A binder for this site on adenylate kinase from Eubacteriales faced a mixed chemical problem. The surface combined a small hydrophobic patch, loops with exposed backbone, and several arginines with acidic residues nearby. Covering nonpolar atoms generally helps, but polar groups taken out of water need new partners.

Target sequence: MAYRFIFLGAPGSGKGTWSAIVSRRLALSHLSTGDLLRQEVAENSELGQKAKSYMDAGELVPDELILALVDKKLGEANGFILDGYPRNIAQAKSLEEILEKNKISLSKVIYLEVAEDELVRRITSRVVCLNCGATYNLQTMPPTAAGVCDRCGSKLIQRQDDTEDVFRVRLDAYKRQTAPLLAYYEKKGLLHRYKNDGAQTEEGTEDFLKLLTKE

Starting design, a helical minibinder of 72 residues: MLSPDEAYARFRKLVEEFREKTKNGKPENFEEIAKYFPENAAEVYFAFIQAGLEDEAKKVALRLKEVHKMSQ

Here is the predicted structure of the unmutated complex.
């Protein structure tokens, strides 16, 4: 039976990193909805043309179009990790309808937990080059010269919303917004929490893979 | 796919370059500028959508709308 996961996690939780590792190790389709929409636009598909029309008109892509994309890709994938969807209860219920229609069941919904202080540390140690997009961590991967991008020589900045006070407000809002979604999947017996506070090791990767593949 | 940090940096650069190239009105090479802005902005837009940063994605889309109006 193919594995079918949803990965959830706050900003800084390692969700993207784990999604990439697991999709490679288990040969799963990484269904990153934003990236898939971008690809549909680049291919000038029917869904891509619709998405582009909203974007060009100054609008957000509506949930109906994102749902149509997810429906299309679920029909093509044998096993997958959904990343970036759902983000709320309404989206989760829409996804459930599509899964039922296609006779697909989820294996697990994984919530990547990181202690709040660790998330704050990860975010507040980060600087970025606005010219080329290179990112650094002042504690674990600093630039060669302080305040200067190694790639292009431009000034490095901390984003205004990477300060501890701003981040803690956003994290609190994320937790309140996400709590109903976690409760929804917990009630269905699908939710599994994984603490991602430590450094990533080969042993930790194997333990996470065992958790994901365990009956 | 661009990270949110990469998307932010890319968008700021695009906006600054567009503003500088159009500060004195519509330049002779505007048609070329109007092609590059939407292609690069689309990547930024979808990166923000992926991250759930709807306010940021909306700002990109509104800038695209302005560019399209200038093309007419």
């Amino acid at each position: 039976m193919a594995y079918r996961f949803i990965f959830l996690g706050a900003p800084g939780s390692g969700k993207g990193t784990w999604s990439a590792i697991v999709s490679r190790r288990l040969a799963l389709s990484h269904l990153s909805t934003g990236d898939l929409l971008r690809q549909e636009v680049a291919e000038n598909s029917e869904l891509g043309q619709k998405a582009k029309s909203y974007m060009d008109a100054g609008e957000l892509v509506p949930d109906e179009l994102i749902l149509a994309l997810v429906d299309k890709k679920l029909g093509e994938a044998n096993g997958f990790i959904l990343d970036g969807y759902p983000r709320n209860i309404a989206q989760a219920k829409s996804l459930e309808e599509i899964l039922e229609k296609n006779k697909i069941s989820l294996s697990k919904v994984i919530y990547l937990e990181v202690a709040e202080d660790e998330l704050v540390r990860r975010i507040t140690s980060r600087v970025v080059c606005l010219n080329c997009g290179a990112t650094y961590n002042l504690q674990t991967m600093p630039p060669t010269a302080a305040g200067v991008c190694d790639r292009c020589g431009s000034k490095l900045i901390q984003r205004q919303d990477d300060t501890e006070d701003v981040f803690r407000v956003r994290l609190d809002a994320y937790k309140r917004q996400t709590a109903p979604l976690l409760a929804y999947y917990e009630k269905k017996g699908l939710l599994h929490r994984y603490k991602n506070d430590g450094a990533q090791t080969e042993e930790g990767t194997e333990d996470f893979l065992k958790l994901l593949t365990k009956e | 796919m661009l990270s949110p940090d990469e998307a932010y940096a890319r968008f700021r650069k695009l906006v600054e370059e567009f503003r500088e190239k159009t500060k004195n009105g519509k330049p002779e090479n505007f048609e070329e500028i109007a092609k590059y802005f939407p292609e690069n902005a689309a990547e930024v837009y979808f990166a923000f959508i992926q991250a759930g940063l709807e306010d940021e994605a909306k700002k990109v889309a509104l800038r695209l709308k302005e560019v399209h109006k200038m093309s007419q």

All structures and outcomes here came from computer prediction, and none was measured. Each mutation was made in the binder, and each mutant was compared with its parent, the best design up to that point.

## Mutant 1: Tyr45 to Phe

Changing Tyr45 to Phe made predicted binding far worse. From helix 2, the tyrosine had rested against target Met55 and Val61 and hydrogen-bonded to the backbone of Glu59 and Val61. The mutant had no reliable bound position. Since phenylalanine lacks only the hydroxyl, those hydrogen bonds were probably important.

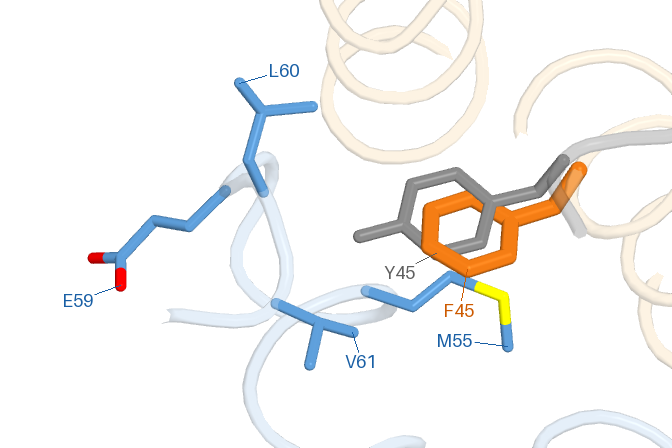
Tyr45 (gray) to Phe (orange), overlaid on the parent's pose, with target Met55, Glu59, Leu60 and Val61 in blue. Each close-up shows one of several predicted models, with close polar atoms joined by dashes; the text follows the consensus of the predictions, so the two can differ.

## Mutant 2: Lys58 to Gly

The Lys58 to Gly mutant was predicted to bind far worse. This helix 3 lysine had lain along the target loop of Gly58, Glu59 and Leu60, and without it the binder's placement became uncertain. Glycine offers no side chain for packing and may also have loosened the helix.

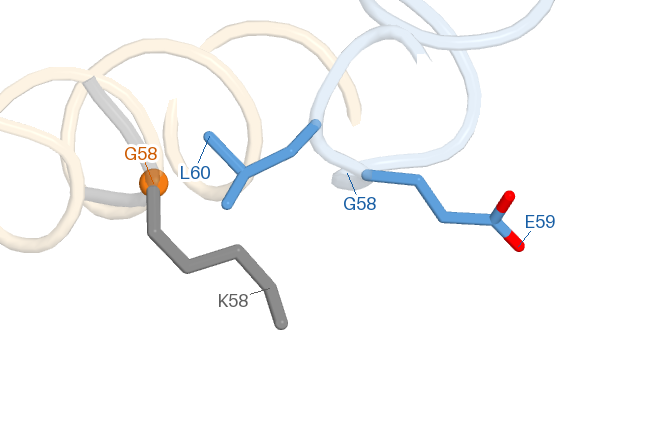
Lys58 to Gly, overlaid on the parent's pose, beside target Gly58, Glu59 and Leu60.

## Mutant 3: Asp5 to Tyr

With Asp5 to Tyr, modelled binding was much worse. The helix 1 aspartate had formed salt bridges with target Arg126 and Arg159 and touched Thr135. A bulky neutral ring cannot supply that charge pairing, which may explain why no convincing complex emerged.

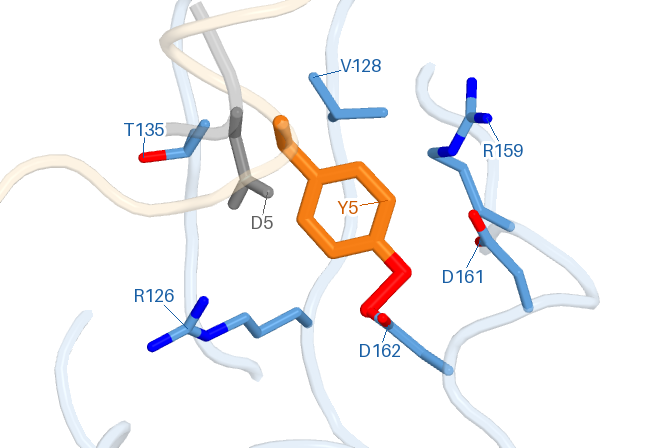
Asp5 to Tyr among target residues including Arg126, Thr135 and Arg159.

## Mutant 4: Lys58 to Asn

Lys58 to Asn gave a mutant predicted to bind far worse, with no dependable pose. Asparagine is short and, like glycine, a poor helix former. Both results suggested that lysine's reach along the target loop, its support for the helix, or both mattered.

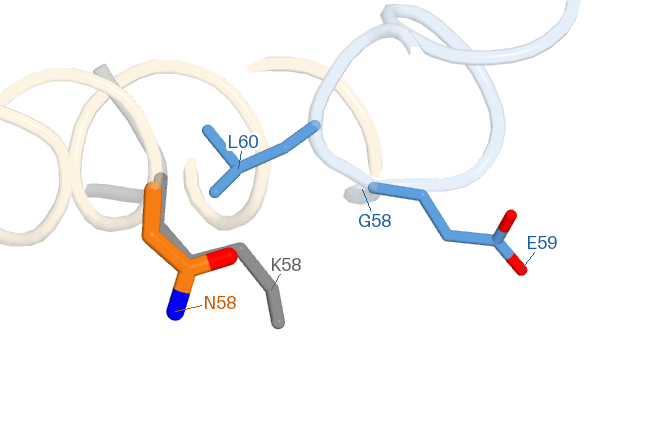
Lys58 to Asn next to target Gly58, Glu59 and Leu60.

## Mutant 5: Gly52 to Tyr

Predicted binding fell sharply on mutating Gly52 to Tyr. This binder loop residue had only grazed target Arg87, so lost contacts did not explain why the mutant could not be placed reliably. The loop may have needed glycine's small size or backbone freedom.

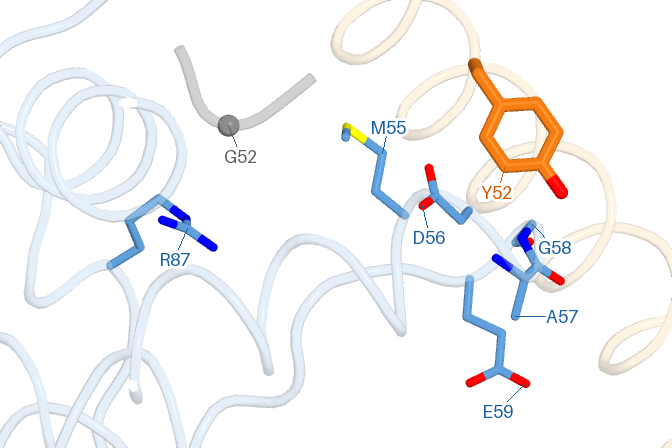
Gly52 to Tyr, superimposed on the parent's pose, with target Met55 through Glu59 and Arg87.

## Mutant 6: Glu54 to Trp

Glu54 to Trp left predicted binding about the same. The helix 3 glutamate had touched target Leu60 and formed a salt bridge with Arg87. Tryptophan leaned on that arginine instead, and the backbone of binder Gln50 gained a hydrogen bond to it. The exchange seemed to balance out, and the parent was kept.

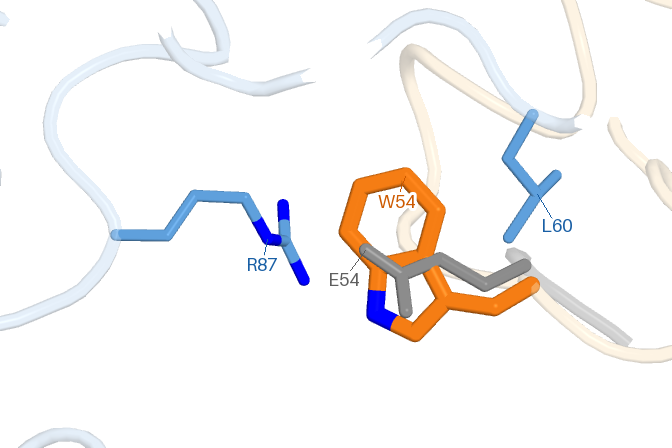
Glu54 to Trp with target Leu60 and Arg87.

## Mutant 7: Leu62 to Tyr

The design carrying Leu62 to Tyr was predicted to bind worse. On helix 3, leucine had sat against target Gly58, which tyrosine scarcely reached. Binder Lys58 also lost contact with target Gly58 and Glu59, as did binder Ala61 with target Met55, suggesting that the larger ring unseated the helix.

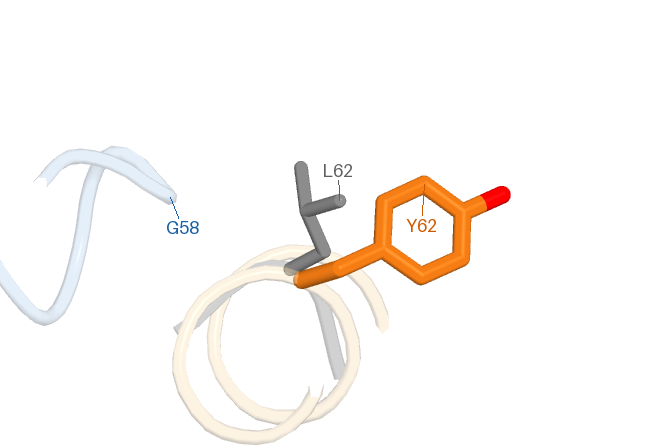
Leu62 to Tyr beside target Gly58.

## Mutant 8: Phe46 to Asn

Phe46 to Asn was far worse for computed binding. From helix 2, the ring had covered target Gly34, Leu37, Arg38, Val41 and Met55. No trustworthy pose remained, plausibly because a small polar amide could not fill that largely nonpolar patch.

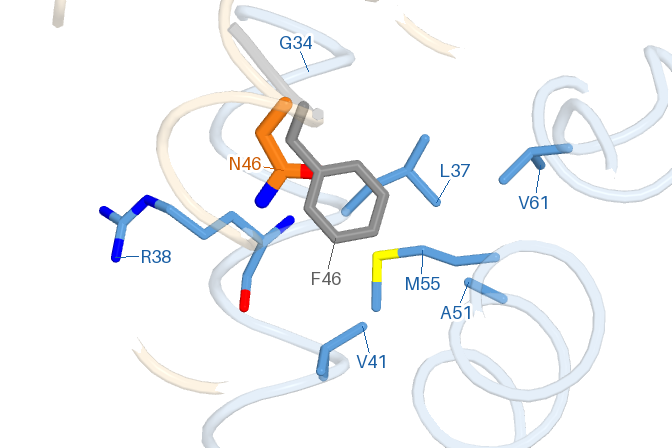
Phe46 to Asn, overlaid on the parent's pose, with target residues including Leu37, Arg38, Val41 and Met55.

## Mutant 9: Ala57 to Met

After mutation of Ala57 to Met, the binder was predicted to bind much worse. The helix 3 alanine had only brushed target Leu60, and the mutant's position was unresolved. There may have been no room for methionine, though the contacts did not establish this.

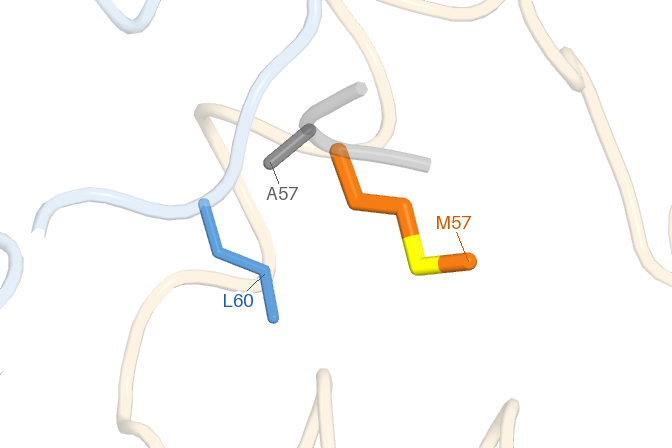
Ala57 to Met near target Leu60.

## Mutant 10: Met1 to Arg

Met1 to Arg caused a large drop in predicted binding. The binder's N-terminal methionine had nestled against target Gly34 and Asp35. Although arginine could in principle pair with that aspartate, no credible complex was found.

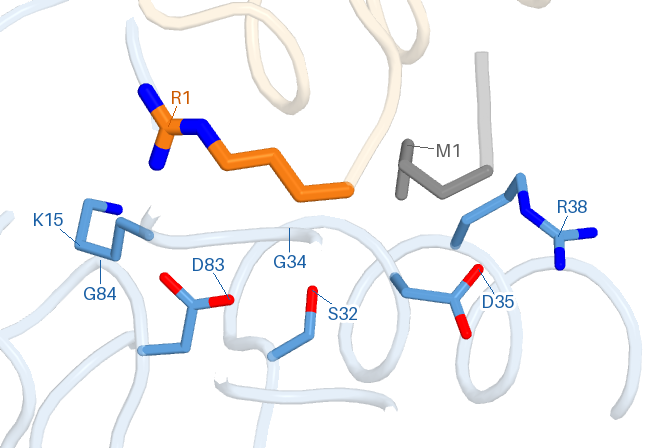
Met1 to Arg, superimposed on the parent's pose, with target residues including Lys15, Gly34, Asp35 and Arg38.

## Mutant 11: Met1 to Lys

The Met1 to Lys mutant was also predicted to bind far worse, again without a settled pose. Both positive replacements pointed to a preference for neutral packing against target Gly34 and Asp35, perhaps because target Lys15 and Arg38 repelled the added charge.

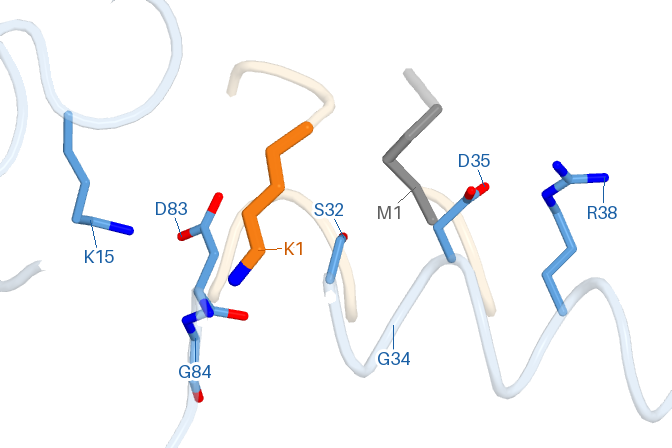
Met1 to Lys, overlaid on the parent's pose, with target residues including Lys15, Gly34, Asp35 and Arg38.

## Mutant 12: Tyr8 to Lys

Tyr8 to Lys produced a mutant predicted to bind better, and it became the parent. On helix 1, tyrosine had contacted target Leu130 and Arg159. Lysine stayed against Arg159, despite their like charges, and formed a salt bridge with target Asp161.

Elsewhere, binder Glu6 paired with target Arg151, while binder Met1 and Ala9 reached target Arg38 and Cys132, respectively. Binder Asp5 no longer sat near the like charge of target Asp162. Together these changes apparently outweighed the loss of hydrogen bonds from binder Gln50 to the backbone of target Thr33 and Gly34.

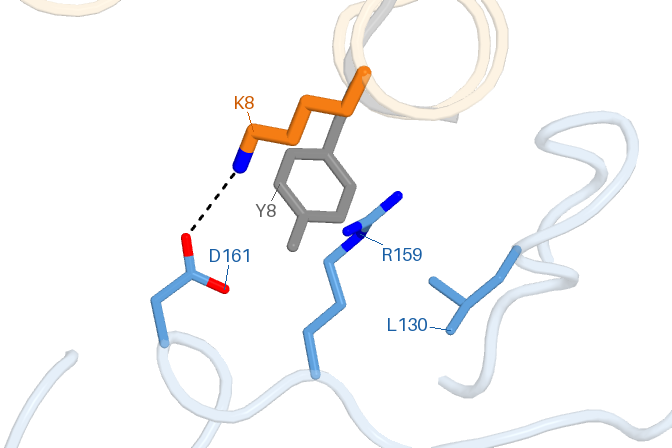
Tyr8 to Lys with target Leu130, Arg159 and Asp161.

## Mutant 13: Ser71 to Leu

Adding Ser71 to Leu to the new parent made predicted binding worse. Neither residue, late in helix 3, made lasting contact with the target, so the effect was presumably indirect. Binder Ile49 lost its contact with target Leu37, and binder Ala61 its contact with target Glu59.

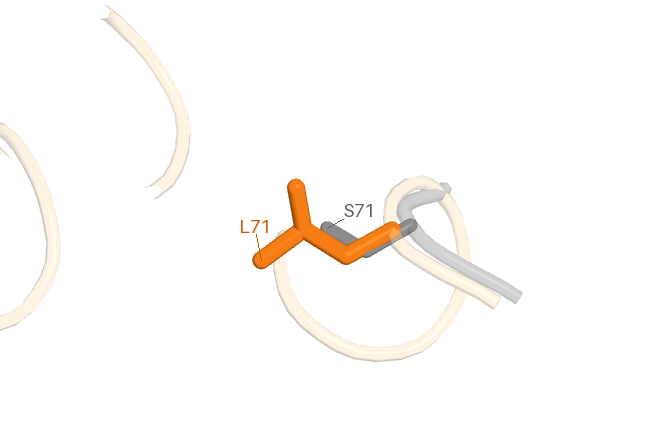
Ser71 to Leu, with no target residue close enough to be drawn.

## Mutant 14: Leu64 to Tyr

Leu64 to Tyr led to far worse modelled binding and left the pose in doubt. The helix 3 leucine had pressed against target Met55. A longer, rigid side chain with a polar tip probably fitted that space poorly.

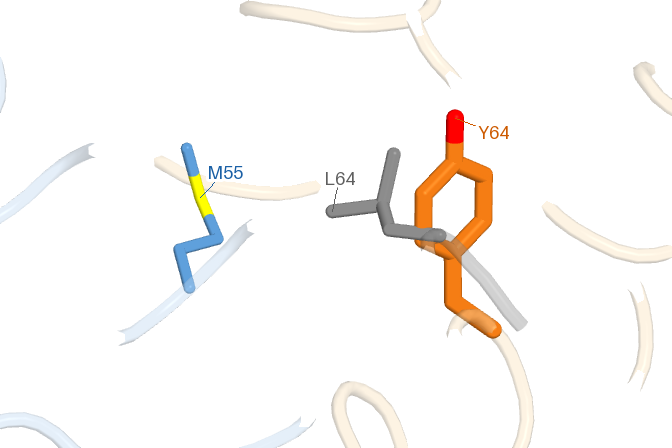
Leu64 to Tyr, superimposed on the parent's pose, beside target Met55.

## Mutant 15: Gln50 to Glu

The Gln50 to Glu mutant was predicted to bind about as well as the parent and was not carried forward. This helix 2 position kept its hydrogen bond to target Ser32 and gained one to the Gly34 backbone. However, it lost its backbone bond to target Arg87 and placed a negative charge near Asp83, which may have cancelled the gain.

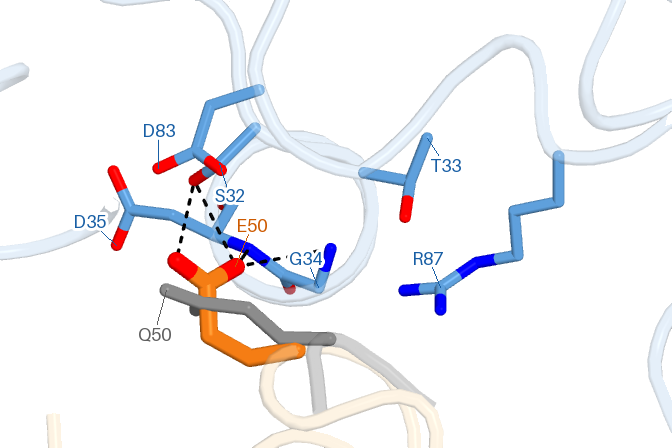
Gln50 to Glu among target Ser32 through Asp35, Asp83 and Arg87.

## Mutant 16: Ala42 to Tyr

With Ala42 to Tyr, the design was predicted to bind better, and the mutation was kept. The helix 2 alanine had touched only target Met55. Tyrosine retained that contact, reached Lys52 and hydrogen-bonded to Asp56, apparently suiting a spot where nonpolar surface met charged residues. Binder Phe46 also regained contact with target Met55, and binder Gln50 recovered its bonds to the target backbone at Thr33 and Gly34, although binder Met1 let go of target Arg38.

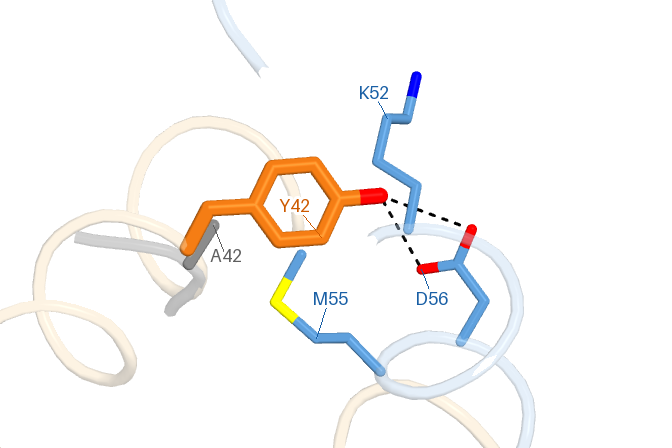
Ala42 to Tyr with target Lys52, Met55 and Asp56.

## What the predictions favored

The best design combined Tyr8 to Lys with Ala42 to Tyr. Its complex was modelled with confidence, and it was predicted to bind far better than the starting design.

Final sequence: MLSPDEAKARFRKLVEEFREKTKNGKPENFEEIAKYFPENAYEVYFAFIQAGLEDEAKKVALRLKEVHKMSQ

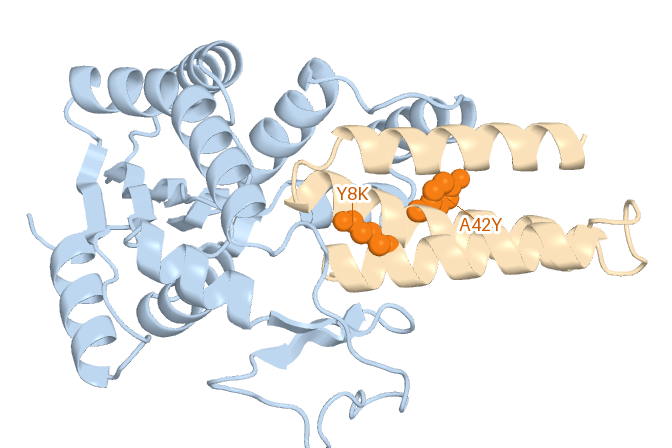
The final complex, with the target pale blue, the binder pale orange, and the side chains from Tyr8 to Lys and Ala42 to Tyr as orange spheres.

The predictions favored an aromatic core on binder helix 2, gathered around target Met55. Phe46 supplied a nonpolar ring, while Tyr42 and Tyr45 combined packing with hydrogen bonds. On helix 3, the preferred residues were Lys58 and Leu62 along the target loop, and Leu64 against target Met55.

On binder helix 1, they favored an acidic residue at position 5, facing target Arg126 and Arg159, and lysine over tyrosine at position 8. The salt bridge from Lys8 to target Asp161 was absent from the final model, so its benefit may have lain in neighboring contacts, such as binder Glu6 with target Arg151. Binder positions 50 and 54 each tolerated the one replacement tried, without gain.

The predictions argued against a positive side chain at binder position 1, removing the hydroxyl at 45 or the ring at 46, shortening Lys58, and the bulkier residues tried at 52, 57, 62, 64 and 71. Added bulk was favored only at position 42, where the new side chain found both a surface to cover and a hydrogen-bond partner.